# Designing a minibinder for PilZ

A tryptophan on a β-strand is the landmark of this site on PilZ, a pilus assembly protein from Cellvibrionales. The site also takes in a loop bearing proline and phenylalanine, and the C-terminal tail. The effects described here, structures and outcomes alike, are plausible model predictions that no experiment has checked.

Target sequence: MKNNGGGIRSGILNLSLQSVEELYSCYMPFLKNSGLFIPTRKQFSLGDDVFVLLELLEETDKIPLTGKIVWISPVGSSGHRRQGVGIEFPDETSEMLVSKIETHLAGLLSSDRPTYTL

Starting binder, 83 residues: DRIFVFESVFLQILEASGIKNLKEAYKEFGERVKKRLKEEGIDVSDLTISEGKGGLIIDKKMTDKQYNIVRRVIREVLRELKQ

Predicted starting complex, target first:
Amino acid sequence: MKNNGGGIRSGILNLSLQSVEELYSCYMPFLKNSGLFIPTRKQFSLGDDVFVLLELLEETDKIPLTGKIVWISPVGSSGHRRQGVGIEFPDETSEMLVSKIETHLAGLLSSDRPTYTL
Amino acid sequence: DRIFVFESVFLQILEASGIKNLKEAYKEFGERVKKRLKEEGIDVSDLTISEGKGGLIIDKKMTDKQYNIVRRVIREVLRELKQ
């Protein structure tokens, strides 16, 4: 049944981050609560709230969260860009997610390597 | 080369900071980016920062190495502004 989550748009987004490199590429530390880029072909509008199931490296439990769309990347001309959306973490889970992610990233946060967003 | 930063990113900075409006956020962003790039030894004379539809456009001729540095500086400046 569509929209069983009451106001969640287009179902559930799944993001599986299996390596530190992919985590780095998706991480958006410059947002107020930080956030993640989610590669997807699904269409969204800025400001939409979406339900996300996050698999983070070797963490055993999936992390459910409601993110807010703050970034939309269309199909790019280069093979290195990814179509998708950037979501901001919700206030109540931001501190925990940031702590987990930045522990895994360690020194990569100061890296010159580009991400899928910046 | 062009780098685009969505207006929604700056609107969040307004919520988190004492910056009064979007125009001031763009101004502060541009000043800090230019300062940081000069500290990295990158010439900013050909750097333009302008409003586009839905966000801010940063434009400059860049080598691949400079492009990566500019993107890192942008991430760092945005992170500083939200504090």

The binder meets PilZ through its first strand, first helix and third helix. Each variant is built on, and compared with, the best design so far, called the current lead. Substitutions always refer to the binder.

## The strand contact and the third helix

Phe6Gln is paired with Thr63Asn. Phe6, on the first strand, rests against the target's Leu46, Trp71 and Ile72, while loop residue Thr63 has no lasting contact. The variant comes out level in the prediction and is not kept. Gln6 still touches Trp71 and hydrogen-bonds to the Ile72 backbone, which may offset the lost packing. Asn63 stays clear of PilZ.

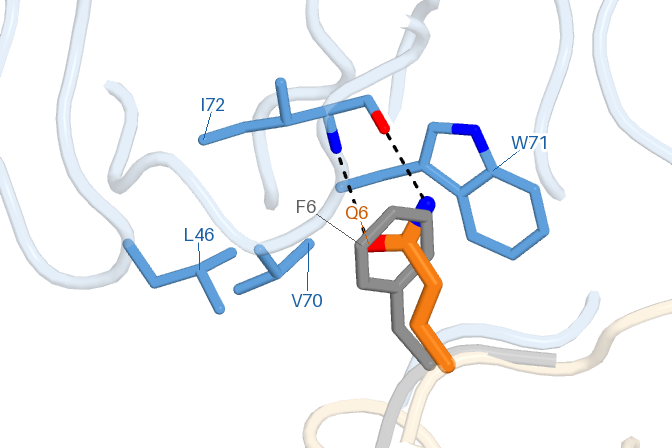
Phe6Gln beside target Leu46, Val70, Trp71 and Ile72, with the old side chain gray, the new one orange and target residues blue. Throughout, dashed lines are the polar contacts of just the one model drawn; the discussion ignores those that don't recur across predictions.

Asn68Asp and Leu78Ser alter third-helix residues that touch the target's Asp112 and Phe30, respectively. The calculation strongly disfavors the pair. No reliable pose emerges. Placing an acid beside Asp112 could be responsible, as could removing a hydrophobic partner from Phe30.

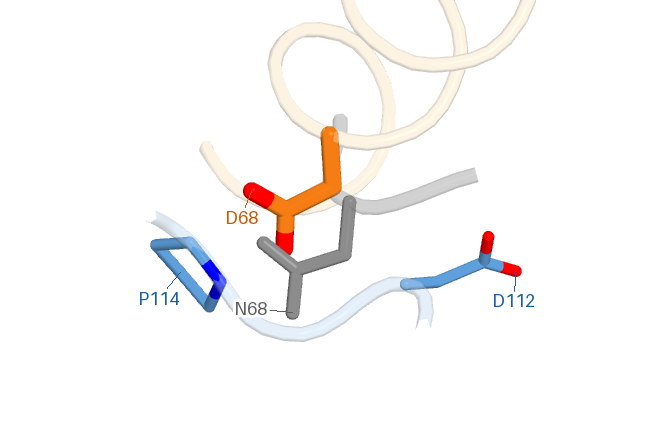
Asn68Asp with target Asp112 and Pro114.

Gln12Tyr comes with Asn68His. Gln12, in the first helix, touches target Lys32 and hydrogen-bonds to Glu88, and Asn68 lies against Asp112. This variant underperforms in silico. Tyr12 spreads over the target's Lys32, Lys68, Val70 and Glu88 without that hydrogen bond, and His68 reaches Pro114 as well as Asp112. The extra packing may not repay the lost bond, though either substitution could be at fault.

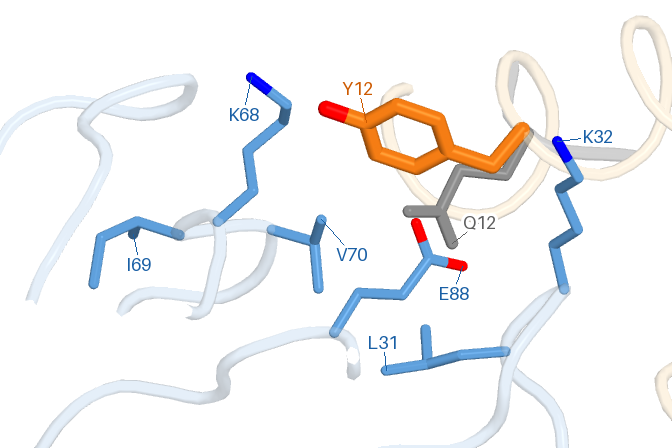
Gln12Tyr among target Lys32, Lys68, Val70 and Glu88.

Ile69Arg replaces a third-helix residue that only grazes target Asp112. It comes out ahead in the prediction and becomes the current lead. Arg69 lies against Asp112 without a salt bridge. A long polar side chain probably suits this charged, exposed edge better than isoleucine does.

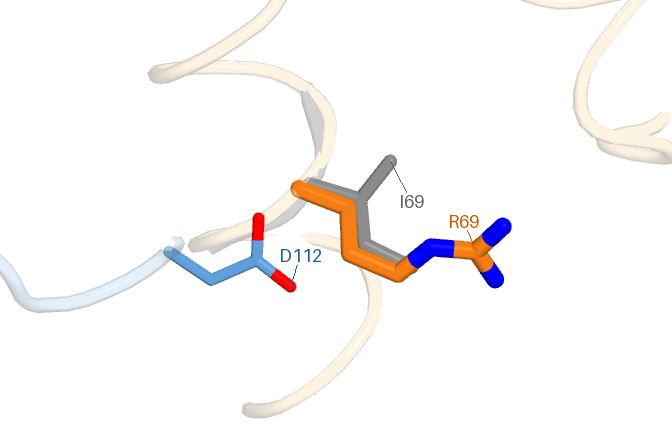
Ile69Arg beside target Asp112.

## Around Pro29, Phe30 and Asp112

Glu15Asp shortens a first-helix residue that now just brushes target Lys32. It is joined by Arg79Lys, at a third-helix arginine that touches Pro29 and forms a salt bridge with Glu102. The calculation shows no preference, so the lead stands. Asp15 remains marginal, and Lys79 lies against Pro29 and Phe30 without the bridge, suggesting that this ion pair is dispensable.

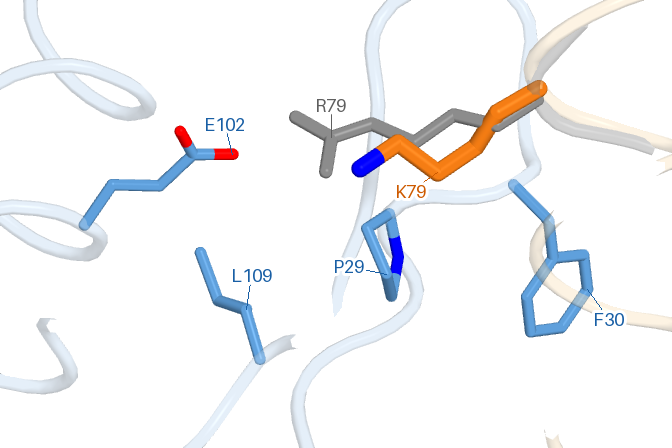
Arg79Lys with target Pro29, Phe30 and Glu102.

Arg72Ile changes a third-helix residue that lies along the target's Ser110, Ser111 and Asp112 and pairs its charge with Asp112. The variant falls far behind in the prediction. Ile72 touches only Asp112, and the binder's Arg71 shifts its backbone hydrogen bonds from Thr115 and Thr117 to Asp112 and Arg113. Losing the salt bridge probably unsettles the hold on the tail.

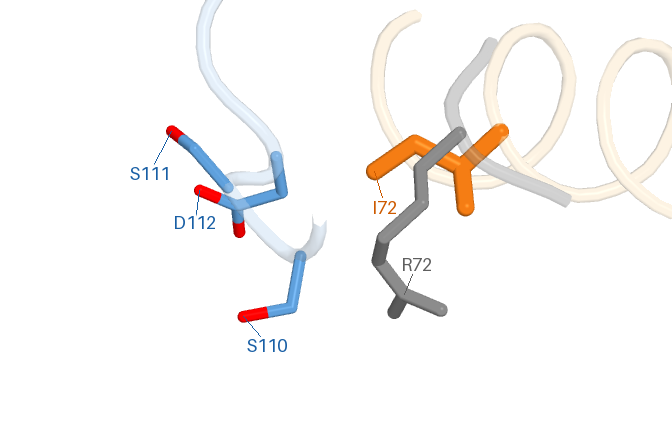
Arg72Ile facing target Ser110, Ser111 and Asp112.

Phe6Val and Arg79Met replace the ring on the target's Leu46, Trp71 and Ile72 and the arginine at Pro29 and Glu102. Performance in silico is essentially unchanged, and neither is kept. Val6 touches only Trp71, while Met79 covers Pro29 and Phe30. A large ring at position 6 appears unnecessary.

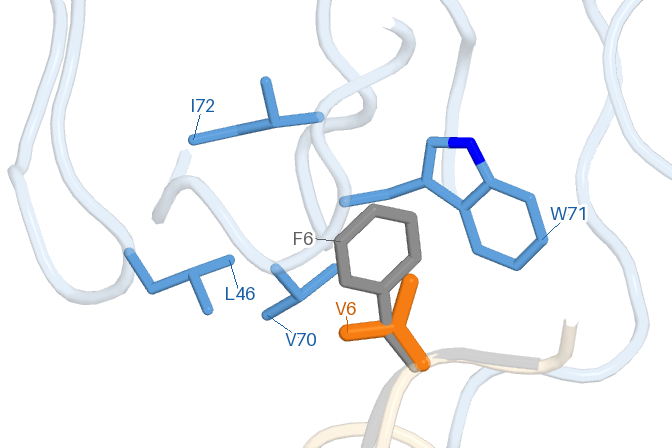
Phe6Val with target Leu46, Val70, Trp71 and Ile72.

Arg72Asn and Arg79Val remove the arginines that bridge to target Asp112 and Glu102. The variant is disfavored by the calculation. Asn72 hydrogen-bonds to Asp112, the binder's Arg69 takes up a salt bridge there, and Val79 touches Phe30. These polar contacts may be only a partial replacement for Arg72, although the share due to Val79 is unknown.

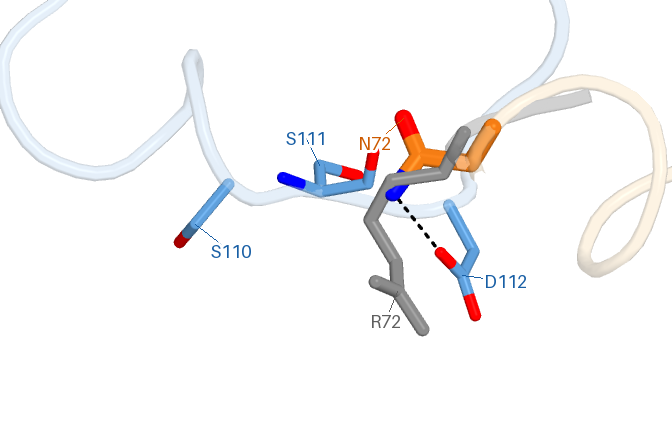
Arg72Asn facing target Ser110, Ser111 and Asp112.

Arg69Glu reverses a charge resting against target Asp112, while Arg79Met again replaces the side chain at Pro29 and Glu102. The prediction puts this variant even with the current lead, which stays. Glu69 hardly reaches Asp112, and Met79 lies on Pro29 and Phe30. The earlier gain at position 69 may therefore owe more to polarity than to positive charge.

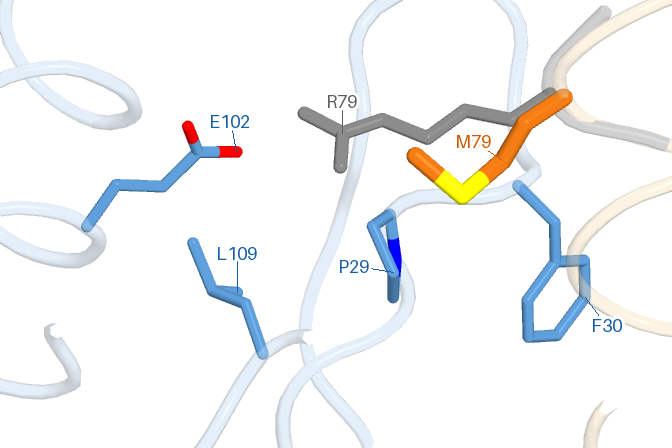
Arg79Met with target Pro29, Phe30 and Glu102.

Leu78Lys and Arg79Phe alter neighbors that contact target Phe30 and the Pro29 and Glu102 pair, respectively. The result underperforms badly in silico. The binder adopts a different pose, with Lys78 bonding to the Ser110 backbone and Asp112, and Phe79 finding no stable partner. A charge may be unwelcome against Phe30, but the two effects are not separated.

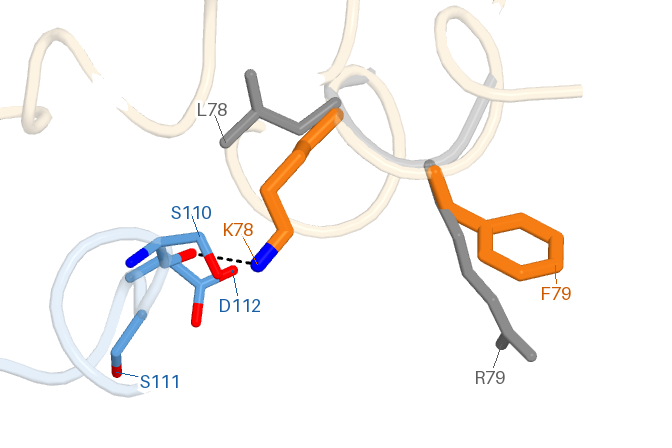
Leu78Lys and Arg79Phe near target Ser110, Ser111 and Asp112, with the old binder laid onto the new pose.

## The Glu88 edge and the C-terminal tail

Gln12Met changes a residue now lying against target Val70 and Glu88, and Arg79Glu reverses the charge by Pro29 and Glu102. The calculation favors neither this variant nor the lead, so nothing is adopted. Met12 keeps the same neighbors, and Glu79 touches Pro29 and Phe30. Charge seems to matter little at position 79.

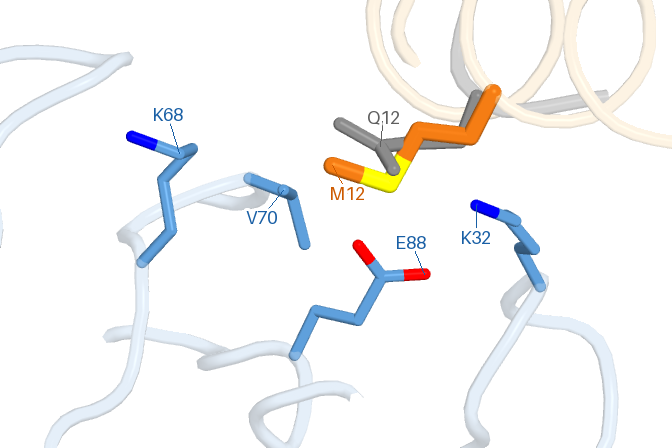
Gln12Met among target Lys32, Lys68, Val70 and Glu88.

Arg72Glu acts alone on the side chain that follows target Ser110 and Ser111 and bridges to Asp112. It comes out far behind in the prediction. The model finds no dependable pose, plausibly because attraction to Asp112 has turned into repulsion.

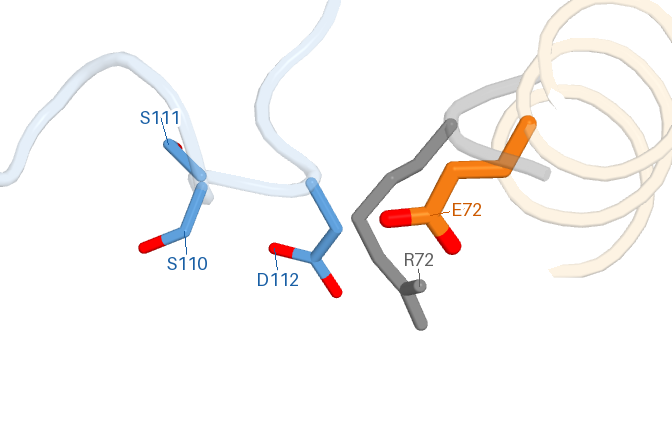
Arg72Glu with target Ser110, Ser111 and Asp112.

Leu78Tyr replaces the leucine against target Phe30. The calculation disfavors it heavily. With no trustworthy pose, there are no new contacts to inspect, but a bulky ring with a hydroxyl may not fit the space that leucine fills.

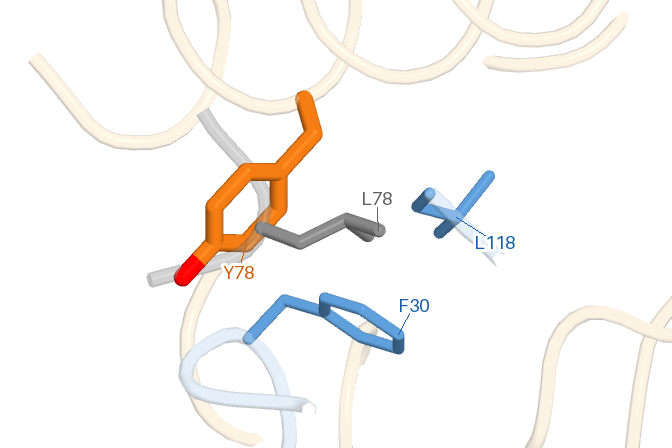
Leu78Tyr near target Phe30 and Leu118.

Gln12Asn shortens the amide against target Val70 and Glu88. With it comes Arg71His, at a third-helix residue that touches Leu118 and hydrogen-bonds to the Thr115 and Thr117 backbone. The pair outperforms the current lead in silico, and both are carried forward. Asn12 hydrogen-bonds to Glu88 and the Lys32 backbone, while His71 stays on Leu118 and bonds to target Arg81. The shorter amide may fit this polar spot more neatly, but either substitution could supply the gain.

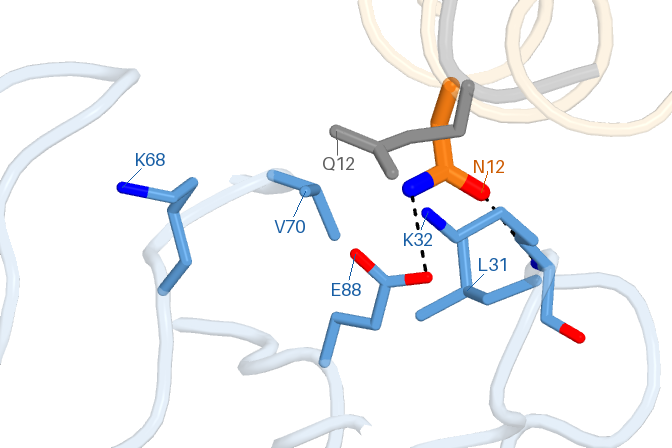
Gln12Asn among target Leu31, Lys32, Val70 and Glu88.

## The Lys32 loop and its neighbors

Asn12Tyr replaces the amide bonded to target Lys32 and Glu88, and Arg72Gln neutralizes the partner of Asp112. In the prediction, this variant trails by a wide margin. Tyr12 touches Lys32, Val70 and Glu88, and Gln72 touches Ser111 and Asp112, but the hydrogen bonds and salt bridge are gone. Both losses may contribute, in line with earlier variants.

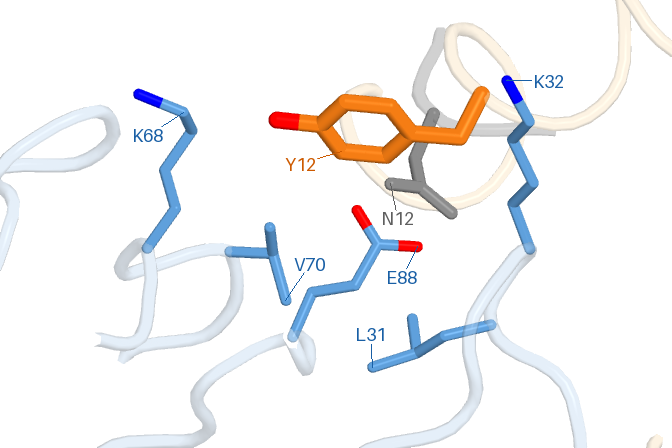
Asn12Tyr among target Lys32, Lys68, Val70 and Glu88.

Ala16Val enlarges a first-helix residue against target Lys32, and Tyr67Phe removes the hydroxyl from a third-helix residue that skims Arg81. The variant ties with the lead in silico and is set aside. Val16 still meets Lys32, and Phe67 has no persistent contact, so both positions look peripheral.

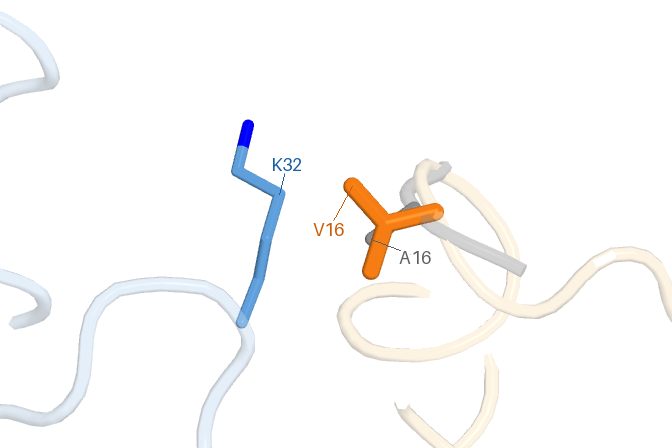
Ala16Val beside target Lys32.

Phe6Gln returns, now with Arg79Phe. Phe6 touches the target's Trp71 and Ile72, while Arg79 lies on Pro29 and Phe30 and bridges to Glu102. The calculation favors this variant, and it becomes the current lead. Gln6 again combines contact with Trp71 and a hydrogen bond to the Ile72 backbone. Phe79 only brushes Pro29 and Phe30, and the binder's Arg75 regains contact with Phe30. Since Gln6 brought no gain in its earlier pairing, the contacts do not clearly explain the improvement.

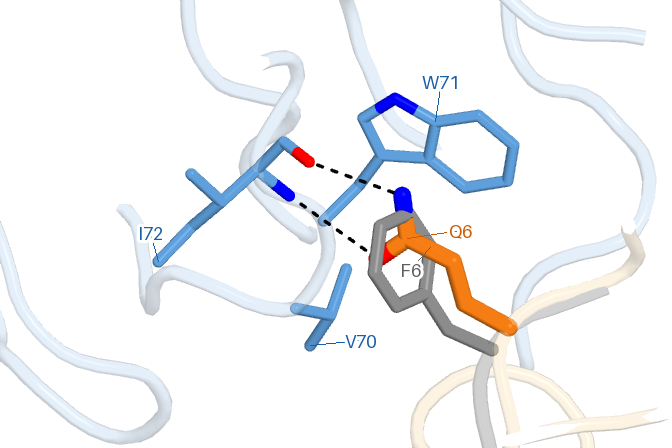
Phe6Gln beside target Val70, Trp71 and Ile72.

## The assembled interface

The best design carries Phe6Gln, Gln12Asn, Ile69Arg, Arg71His and Arg79Phe. It comes out far ahead of the starting binder in the prediction, with a confidently modelled interface.

Final sequence: DRIFVQESVFLNILEASGIKNLKEAYKEFGERVKKRLKEEGIDVSDLTISEGKGGLIIDKKMTDKQYNRVHRVIREVLFELKQ

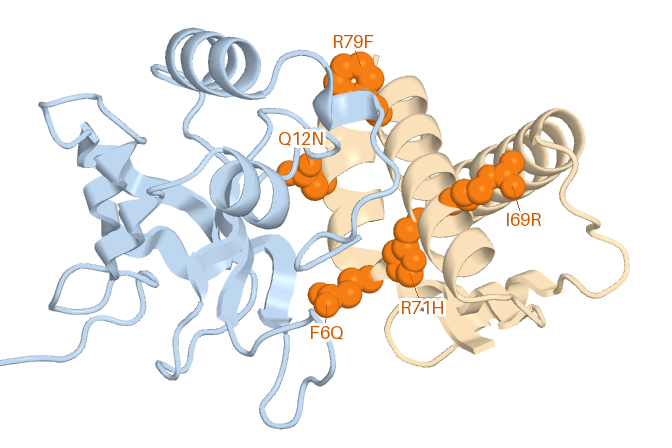
The whole final complex, with PilZ pale blue, the binder pale orange and side chains that differ from the start as orange spheres.

## What PilZ wants from a binder

The predictions favor a third helix with arginine at position 72, paired with target Asp112, and leucine at 78, against Phe30. Several residues that were never varied also carry the modelled interface. The binder's Arg75 hydrogen-bonds to Tyr24 and the tail backbone, Lys82 to the Pro29 and Leu31 backbone, and Ser8 to the Val70 backbone. Its Val9 sits among Phe30, Leu31 and Trp71, while Val5 and Ile74 cover Leu118.

Around this core, the calculation favors a polar side chain at 69, and asparagine at 12 together with histidine at 71. Positions 6 and 79 accept varied chemistry, with glutamine and phenylalanine the preferred pair. The predictions argue against neutral or acidic residues at 72 and against tyrosine at 78. Serine or lysine at 78, tyrosine at 12, and aspartate or histidine at 68 also call for caution, though each was tested only alongside another substitution.